Designing a helical binder for a biotin attachment protein from Georgenia subflava

This site asks a binder to combine nonpolar packing with polar recognition on an uneven surface. Short strands and loops bring together glycines, a cysteine and aliphatic side chains, with several carboxylates and an arginine around them. Covering the nonpolar parts can pay, but any charge or backbone group that loses its water in the process needs a new partner.

The target, a biotin attachment protein from Georgenia subflava or possibly one domain of it, has the sequence: MGRRTGMTDVEFPTVDGSRACLTGLVSVWHVGDGERVEPGRVVAEVELGDVETEVLAPAAGVLRHLVSVDEISAQGVPIARVEQAEE

The starting design is an 85-residue minibinder: SPLGESEEEIRKYAKVLKELSDEEIRELVEKPDSILKKIVKIAKEKGISGKDIFRFIVKILNYAQDNGMSPEETYNFIKEIIALA

Modelled complex:
Amino acid sequence: MGRRTGMTDVEFPTVDGSRACLTGLVSVWHVGDGERVEPGRVVAEVELGDVETEVLAPAAGVLRHLVSVDEISAQGVPIARVEQAEE
Amino acid sequence: SPLGESEEEIRKYAKVLKELSDEEIRELVEKPDSILKKIVKIAKEKGISGKDIFRFIVKILNYAQDNGMSPEETYNFIKEIIALA
């Protein structure tokens, strides 16, 4: 992607034993677009196959949504981005 | 029902699947990831949440897998569901 922008993608989680399909959707955003997060903060819940799972912030910074609730996404695809401080 | 949904819920979701052509139903059976966006879009246009239709589709596909159903058997099962609408 872009050069050293201080951005970290938040990816749709992957799970072993995915049954019939690799896709899912974000069911809930717990952190709004433009809000600050710390690593490990639960930012979303997603539907993946027949299970729900939590998505954690991978880094500190400002969260930007890349998808809306109920939009189809796929395992490993970015659903949000954390814009990190310049340091 | 073998999917666990009530008859009313099945009919609701069947109306979504009814919008698919036979080729699109085969696509759902063979390559579900390539058609799920369209199915969710149709559901949302009918006032059905993307989460609900997604869960229903996954239940169909998991049922077929759990029962060792061939693609043709799965296609026929989906057609039976559509017929309930």

Structures and outcomes alike are computed, so every verdict on binding is a prediction from a modeled interface and not a measurement.

The binder meets the target with its third and fourth helices. Helix 3 lies against the target's Cys21–Thr23 loop and Ile72, while helix 4 crosses Gly24, Leu25 and the stretch from Glu47 to Glu52 and reaches Arg19. Each mutant is made from the working design, the best one so far, and compared with it. All changes are in the binder.

Mutant 1. Gly50Ala and Lys51Arg alter neighboring positions in helix 4. The Gly50 backbone hydrogen-bonds to the target's Asp70, and Lys51 rests against the target's Glu47. The calculation has no real preference, and the working design stays as it is. Ala50 packs on Asp70 in place of the hydrogen bond, while Arg51 forms a salt bridge with Glu47 and hydrogen-bonds to the backbone of the target's Ser27. Farther along, the binder's Asn62 loses its hydrogen bond to the target's Arg19, so gains and losses may simply cancel.

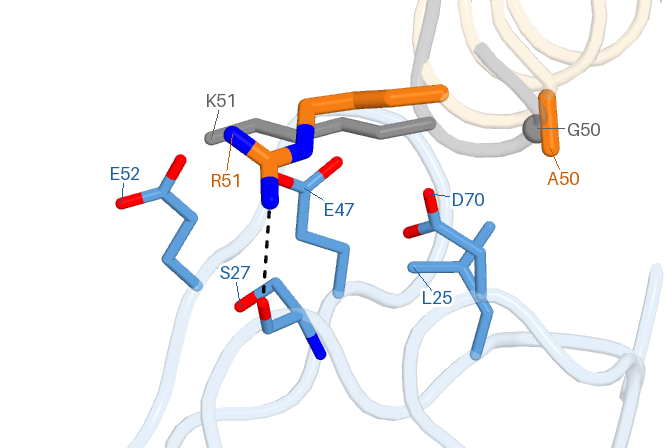
Lys51Arg and Gly50Ala near the target's Ser27, Glu47 and Asp70, with old side chains in gray, new ones in orange and target residues in blue. Throughout, dashed lines are the polar contacts of just the one model drawn; only those that persist from model to model count as bonds in the text.

Mutant 2. Asp33Gln is paired with Arg55Asn. Asp33, in helix 3, hydrogen-bonds to the target's Thr23 side chain and to the backbone of Leu22 and Thr23. Arg55, in helix 4, forms salt bridges with the target's Glu47 and Glu52. The predicted effect is negative, and the model finds no reliable placement for the binder. Both changes remove a charge that has well-matched partners, so either could be responsible.

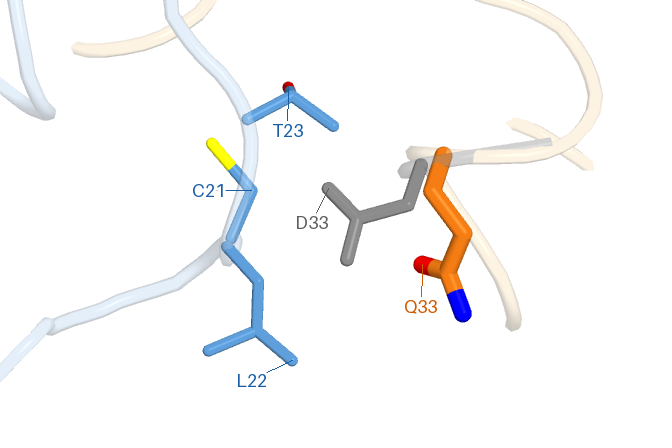
Asp33Gln beside the target's Cys21, Leu22 and Thr23, with the mutant laid onto the earlier design's pose.

Mutant 3. Lys51Asp and Leu61Phe both fall in helix 4, where Lys51 touches the target's Glu47 and Leu61 has no steady contact with the target. This mutant is disfavored by the calculation, and its bound arrangement is uncertain. An aspartate beside Glu47 would set like charges together, which is a plausible cause, though the bulkier ring at position 61 may also contribute.

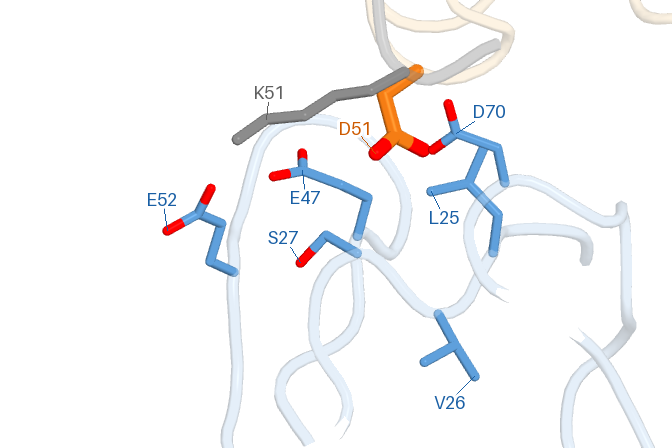
Lys51Asp, superimposed on the earlier design's pose, near the target's Ser27, Glu47 and Glu52.

Mutant 4. Phe54Thr replaces the ring at the center of the interface, which lies across the target's Thr23, Gly24, Leu25, Glu47, Gly49 and Ile72. The calculation disfavors the change and yields no trustworthy complex. Threonine is probably too short and polar to cover this patch, and its branching close to the backbone suits a helix poorly.

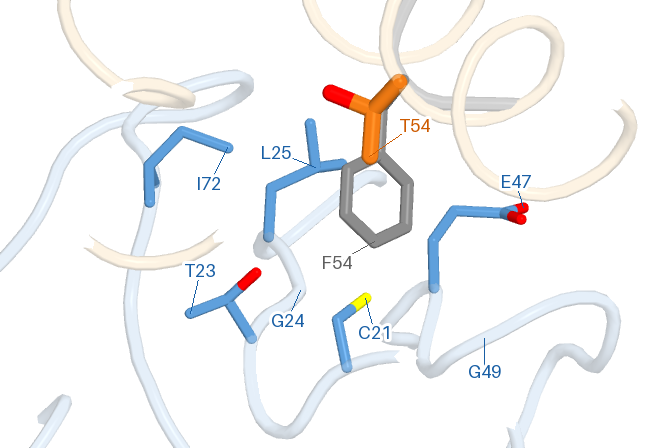
Phe54Thr over the target's Gly24, Leu25 and Gly49, shown on the earlier design's pose.

Mutant 5. Phe54Asp puts a carboxylate in place of the same ring, over the target's Gly24 and Leu25. Here the predicted effect is negative, with no dependable docking. The likely costs are lost nonpolar packing and a partly buried charge close to the target's Glu47.

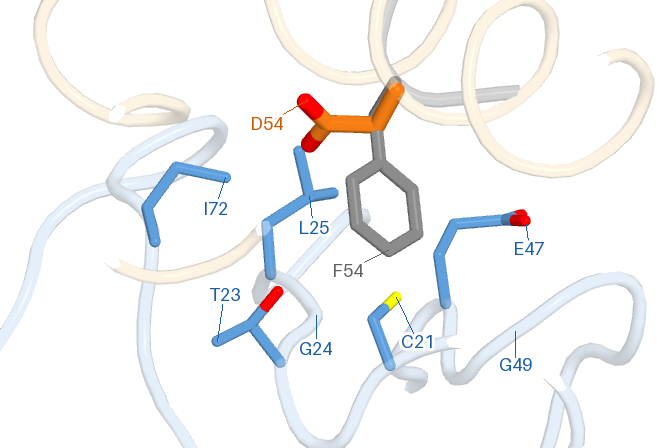
Phe54Asp near the target's Gly24, Leu25 and Glu47, overlaid on the earlier design's pose.

Mutant 6. Leu36Met and Val58His change one residue in each contacting helix. Leu36 only grazes the target's Cys21, Thr23 and Ile72, while Val58 packs on the target's Gly49 and Asp50. The pair is favored by the calculation and becomes the working design. Met36 now packs on Ile72, His58 spans Cys21 and Gly49, and the binder's Phe54 gains contact with the target's Leu48. Both new side chains reach farther and may fill space that was loosely occupied, but their contributions cannot be separated.

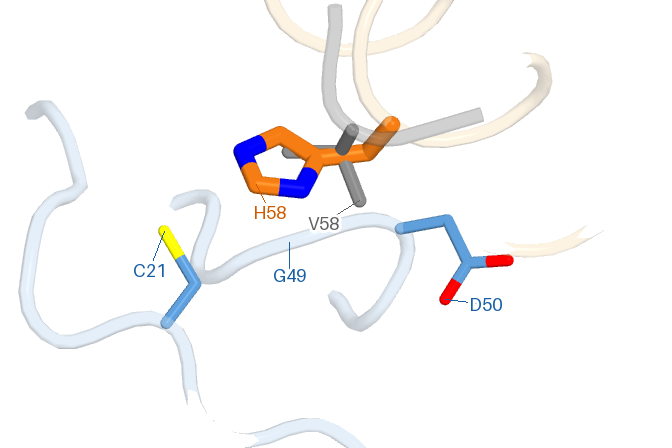
Val58His among the target's Cys21, Gly49 and Asp50.

Mutant 7. Phe54Leu exchanges the central ring, now touching the target's Thr23 to Leu25, Glu47 to Gly49 and Ile72, for an aliphatic side chain. The predicted effect is positive, and the change is carried forward. Leu54 itself touches less, just Gly24 and Leu25, but other binder residues gain: His58 hydrogen-bonds to the Thr23 backbone, Met36 packs on Thr23, and Lys51 forms a salt bridge with Glu47. The binder's Gly50 and Lys44 lose their contacts with the target's Asp70. Leucine may let the helices settle closer to the Thr23 loop while keeping the nonpolar cover that threonine and aspartate cannot supply.

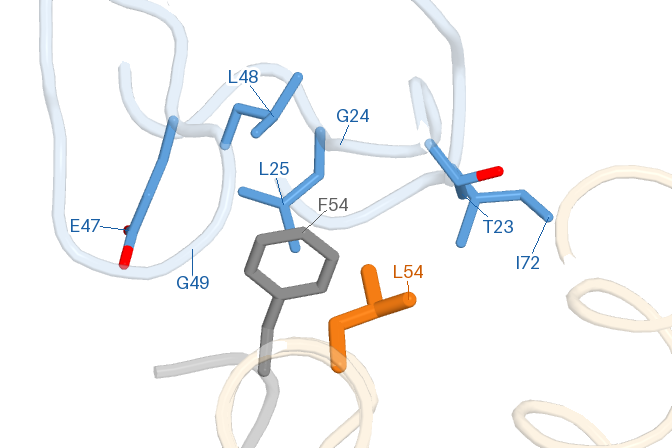
Phe54Leu against the target's Gly24 and Leu25, with Thr23, Glu47 and Ile72 nearby.

Mutant 8. Met36Ser and Val40Leu lie a turn apart in helix 3. Met36 currently packs on the target's Cys21 and Thr23, and Val40 on its Ile72. The calculation strongly disfavors this mutant and cannot place it with confidence. Serine would remove most of the nonpolar surface at position 36, and leucine might crowd Ile72; either or both could explain the result.

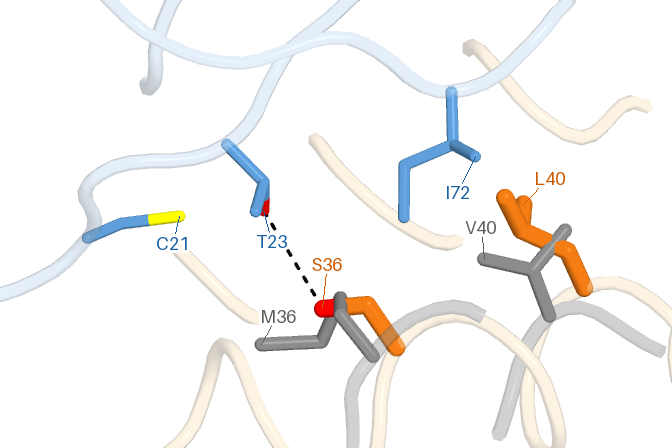
Met36Ser and Val40Leu facing the target's Cys21, Thr23 and Ile72.

Mutant 9. Arg55Lys and His58Arg both fall in helix 4. Arg55 pairs with the target's Glu47, while His58 packs on the target's Cys21, Leu48 and Gly49 and hydrogen-bonds to its Thr23 backbone. A large negative effect is predicted, and no convincing complex emerges. Arginine may be too long for the niche that holds the imidazole, and lysine keeps the charge at position 55 but offers fewer ways to hydrogen-bond. Complementing the site's overall negative charge appears to be insufficient.

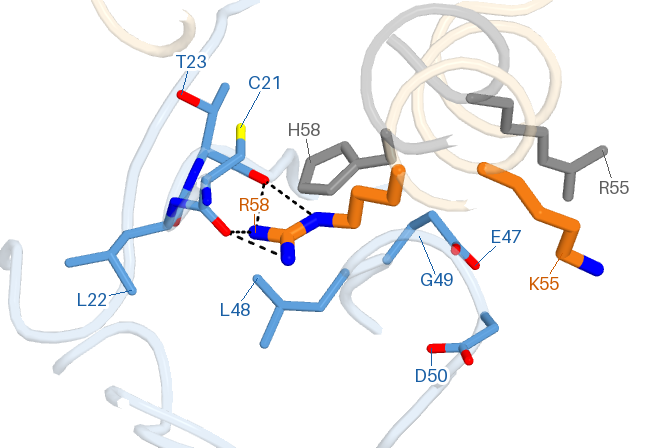
His58Arg and Arg55Lys near the target's Cys21, Thr23, Glu47 and Gly49.

Mutant 10. Lys37Arg is combined with Gly50Val. Lys37, in helix 3, leans on the target's Ile72, and Gly50 by now only brushes the target's Leu25. The calculation favors this mutant, so both changes enter the working design. Arg37 keeps the Ile72 contact, Val50 packs on Leu25, and the binder's Arg55 regains its salt bridge with the target's Glu52. Valine plausibly extends the nonpolar patch beside the binder's Leu54, where Ala50 in mutant 1 met Asp70 instead. The share due to Arg37 is unknown.

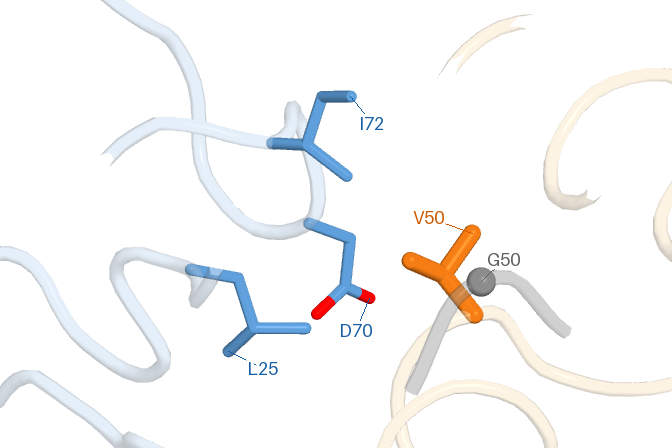
Gly50Val near the target's Leu25, Asp70 and Ile72.

Mutant 11. Asp33Gln returns, this time with Val50Gly. Asp33 holds its hydrogen bonds to the target's Leu22–Thr23 segment, and Val50 rests on the target's Leu25. The predicted effect is strongly negative, leaving the binder without a well-defined position. Glycine at position 50 is compatible with the earlier working designs, so suspicion falls mainly on Gln33, which is longer than aspartate and uncharged. Lost packing on Leu25 may add to the cost.

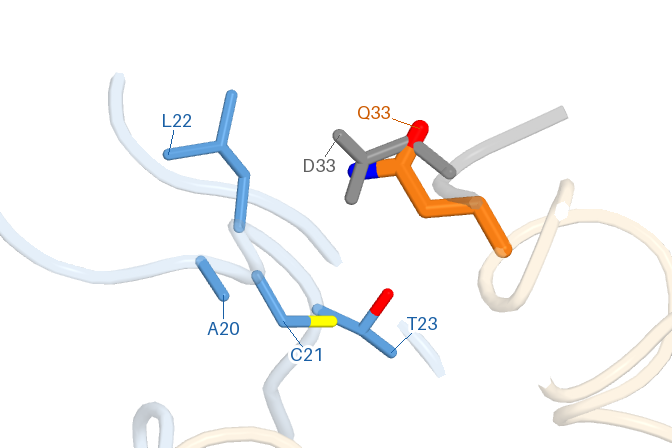
Asp33Gln at the target loop formed by Ala20, Cys21, Leu22 and Thr23.

Mutant 12. Gln65Leu sits toward the end of helix 4, where the glutamine makes only glancing contact with the target's Ser18, Arg19 and Ala20. The prediction is essentially unchanged, and the change is not kept. Leu65 does pack on Ser18 and Arg19, but covering a polar, exposed edge probably earns little.

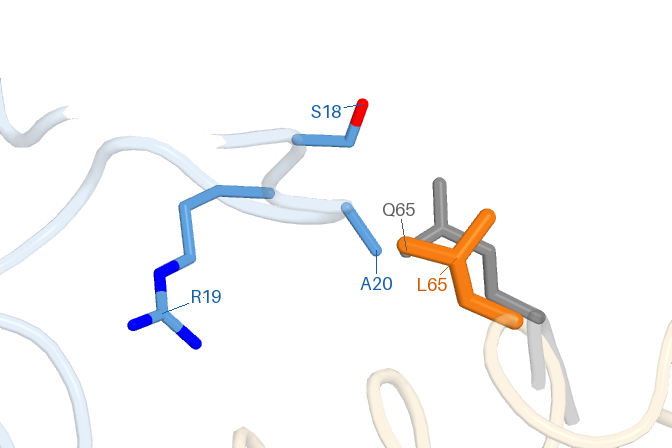
Gln65Leu beside the target's Ser18, Arg19 and Ala20.

Mutant 13. Asp33Asn comes with Leu61Phe. Asp33 hydrogen-bonds to the target's Leu22 and Thr23, and Leu61 just skims the target's Ala20 and Cys21. This combination is heavily disfavored by the calculation, with no reliable bound structure. Asparagine keeps aspartate's size but trades an accepting oxygen for a donor and loses the charge, which should suit backbone NH groups less well. Phe61 also appears in the disfavored mutant 3, however, so the aspartate's loss cannot take all the blame.

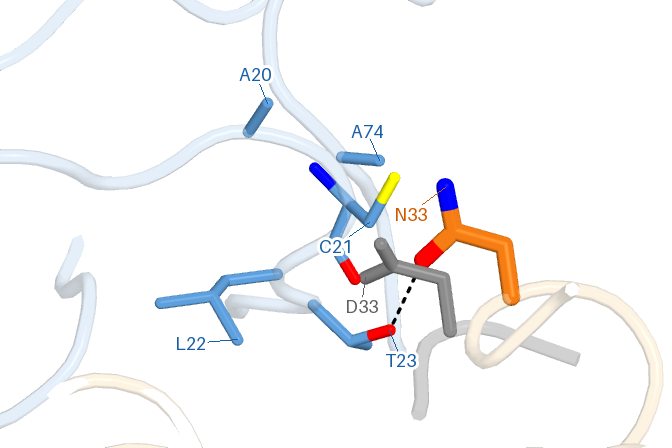
Asp33Asn next to the target's Cys21, Leu22 and Thr23.

Mutant 14. Lys51Leu and His58Asp replace the binder's lysine that pairs with the target's Glu47 and the histidine lodged among the target's Cys21, Thr23, Leu48 and Gly49. The effect is predicted to be large and negative, and the docking becomes uncertain. Leucine cannot form the salt bridge, and aspartate would bring a negative charge near the target's Asp50 while giving up the ring's packing. Both are reasonable explanations.

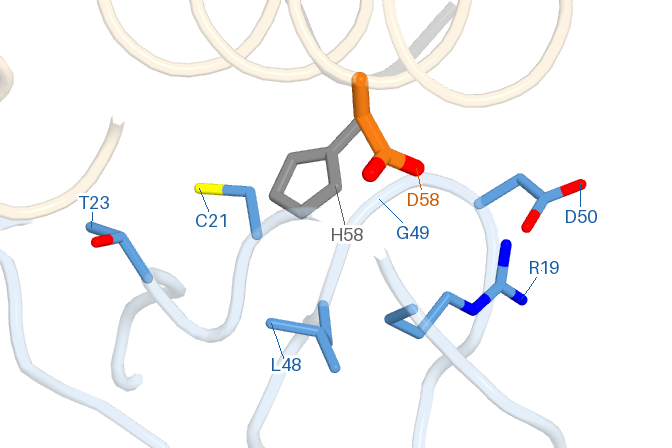
His58Asp near the target's Cys21, Thr23, Gly49 and Asp50, placed on the earlier design's pose.

Mutant 15. Ile57Thr in helix 4 and Tyr75Phe in helix 5 alter residues with no steady contact with the target. The calculation is indifferent, and the working design is retained. Neither new residue engages the target. The binder's Arg55 loses its salt bridge with the target's Glu52, which suggests that this particular pairing matters little.

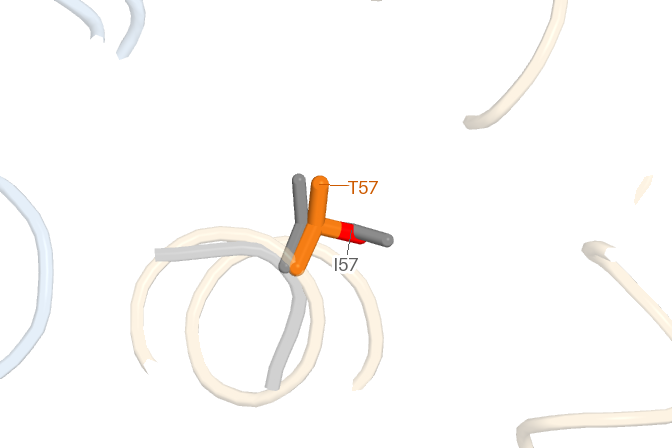
Ile57Thr, with no target residue close enough to be drawn.

Mutant 16. Lys46Met changes a helix 3 residue with no steady target contact, and Asn62Asp changes a helix 4 residue that lightly touches the target's Arg19. The predicted effect is neutral, so neither is adopted. Met46 stays clear of the target. Asp62 forms a salt bridge with Arg19 but also lies near the target's Asp50, and the repulsion may offset the attraction.

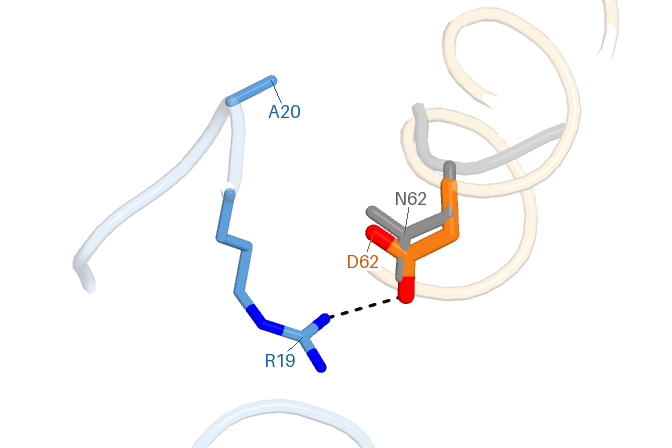
Asn62Asp near the target's Arg19 and Ala20.

The best design overall is mutant 10, which carries Leu36Met, Lys37Arg, Gly50Val, Phe54Leu and Val58His. The calculation favors it over the start by a wide margin and models its interface with confidence.

Its sequence is: SPLGESEEEIRKYAKVLKELSDEEIRELVEKPDSIMRKIVKIAKEKGISVKDILRFIHKILNYAQDNGMSPEETYNFIKEIIALA

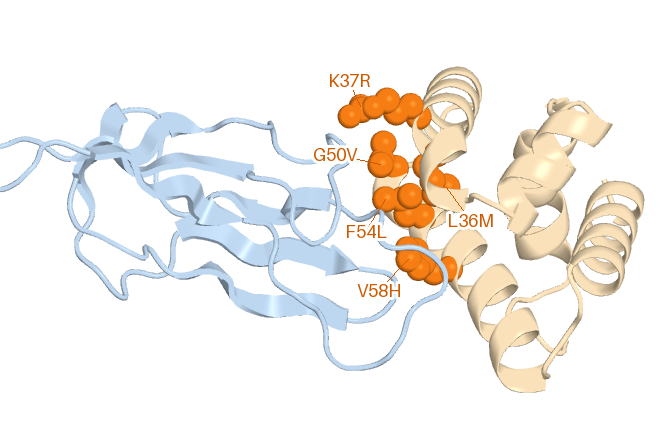
The whole final complex, with the target in pale blue, the binder in pale orange and the side chains that differ from the start as orange spheres.

For this target, the predictions favor a compact nonpolar center flanked by closely matched polar groups. The clearest evidence is at binder position 54, over the target's Gly24 and Leu25, where leucine is preferred to phenylalanine and threonine or aspartate is disfavored. The other preferences come from paired changes and are less certain. They point to valine at position 50 against the target's Leu25, methionine at 36 against Cys21 and Thr23, and valine at 40 with the long side chain of Arg37 against Ile72.

Among the binder's polar residues, the predictions favor aspartate at 33 for the target's Leu22–Thr23 backbone and histidine at 58 between Cys21 and Gly49. They also favor positive charges facing Glu47, with lysine or arginine at 51 and arginine at 55. They argue against acids at 51, 54 or 58, amides at 33, arginine at 58, serine at 36 and possibly phenylalanine at 61. Added contacts at the target's Ser18–Arg19 edge bring no predicted gain.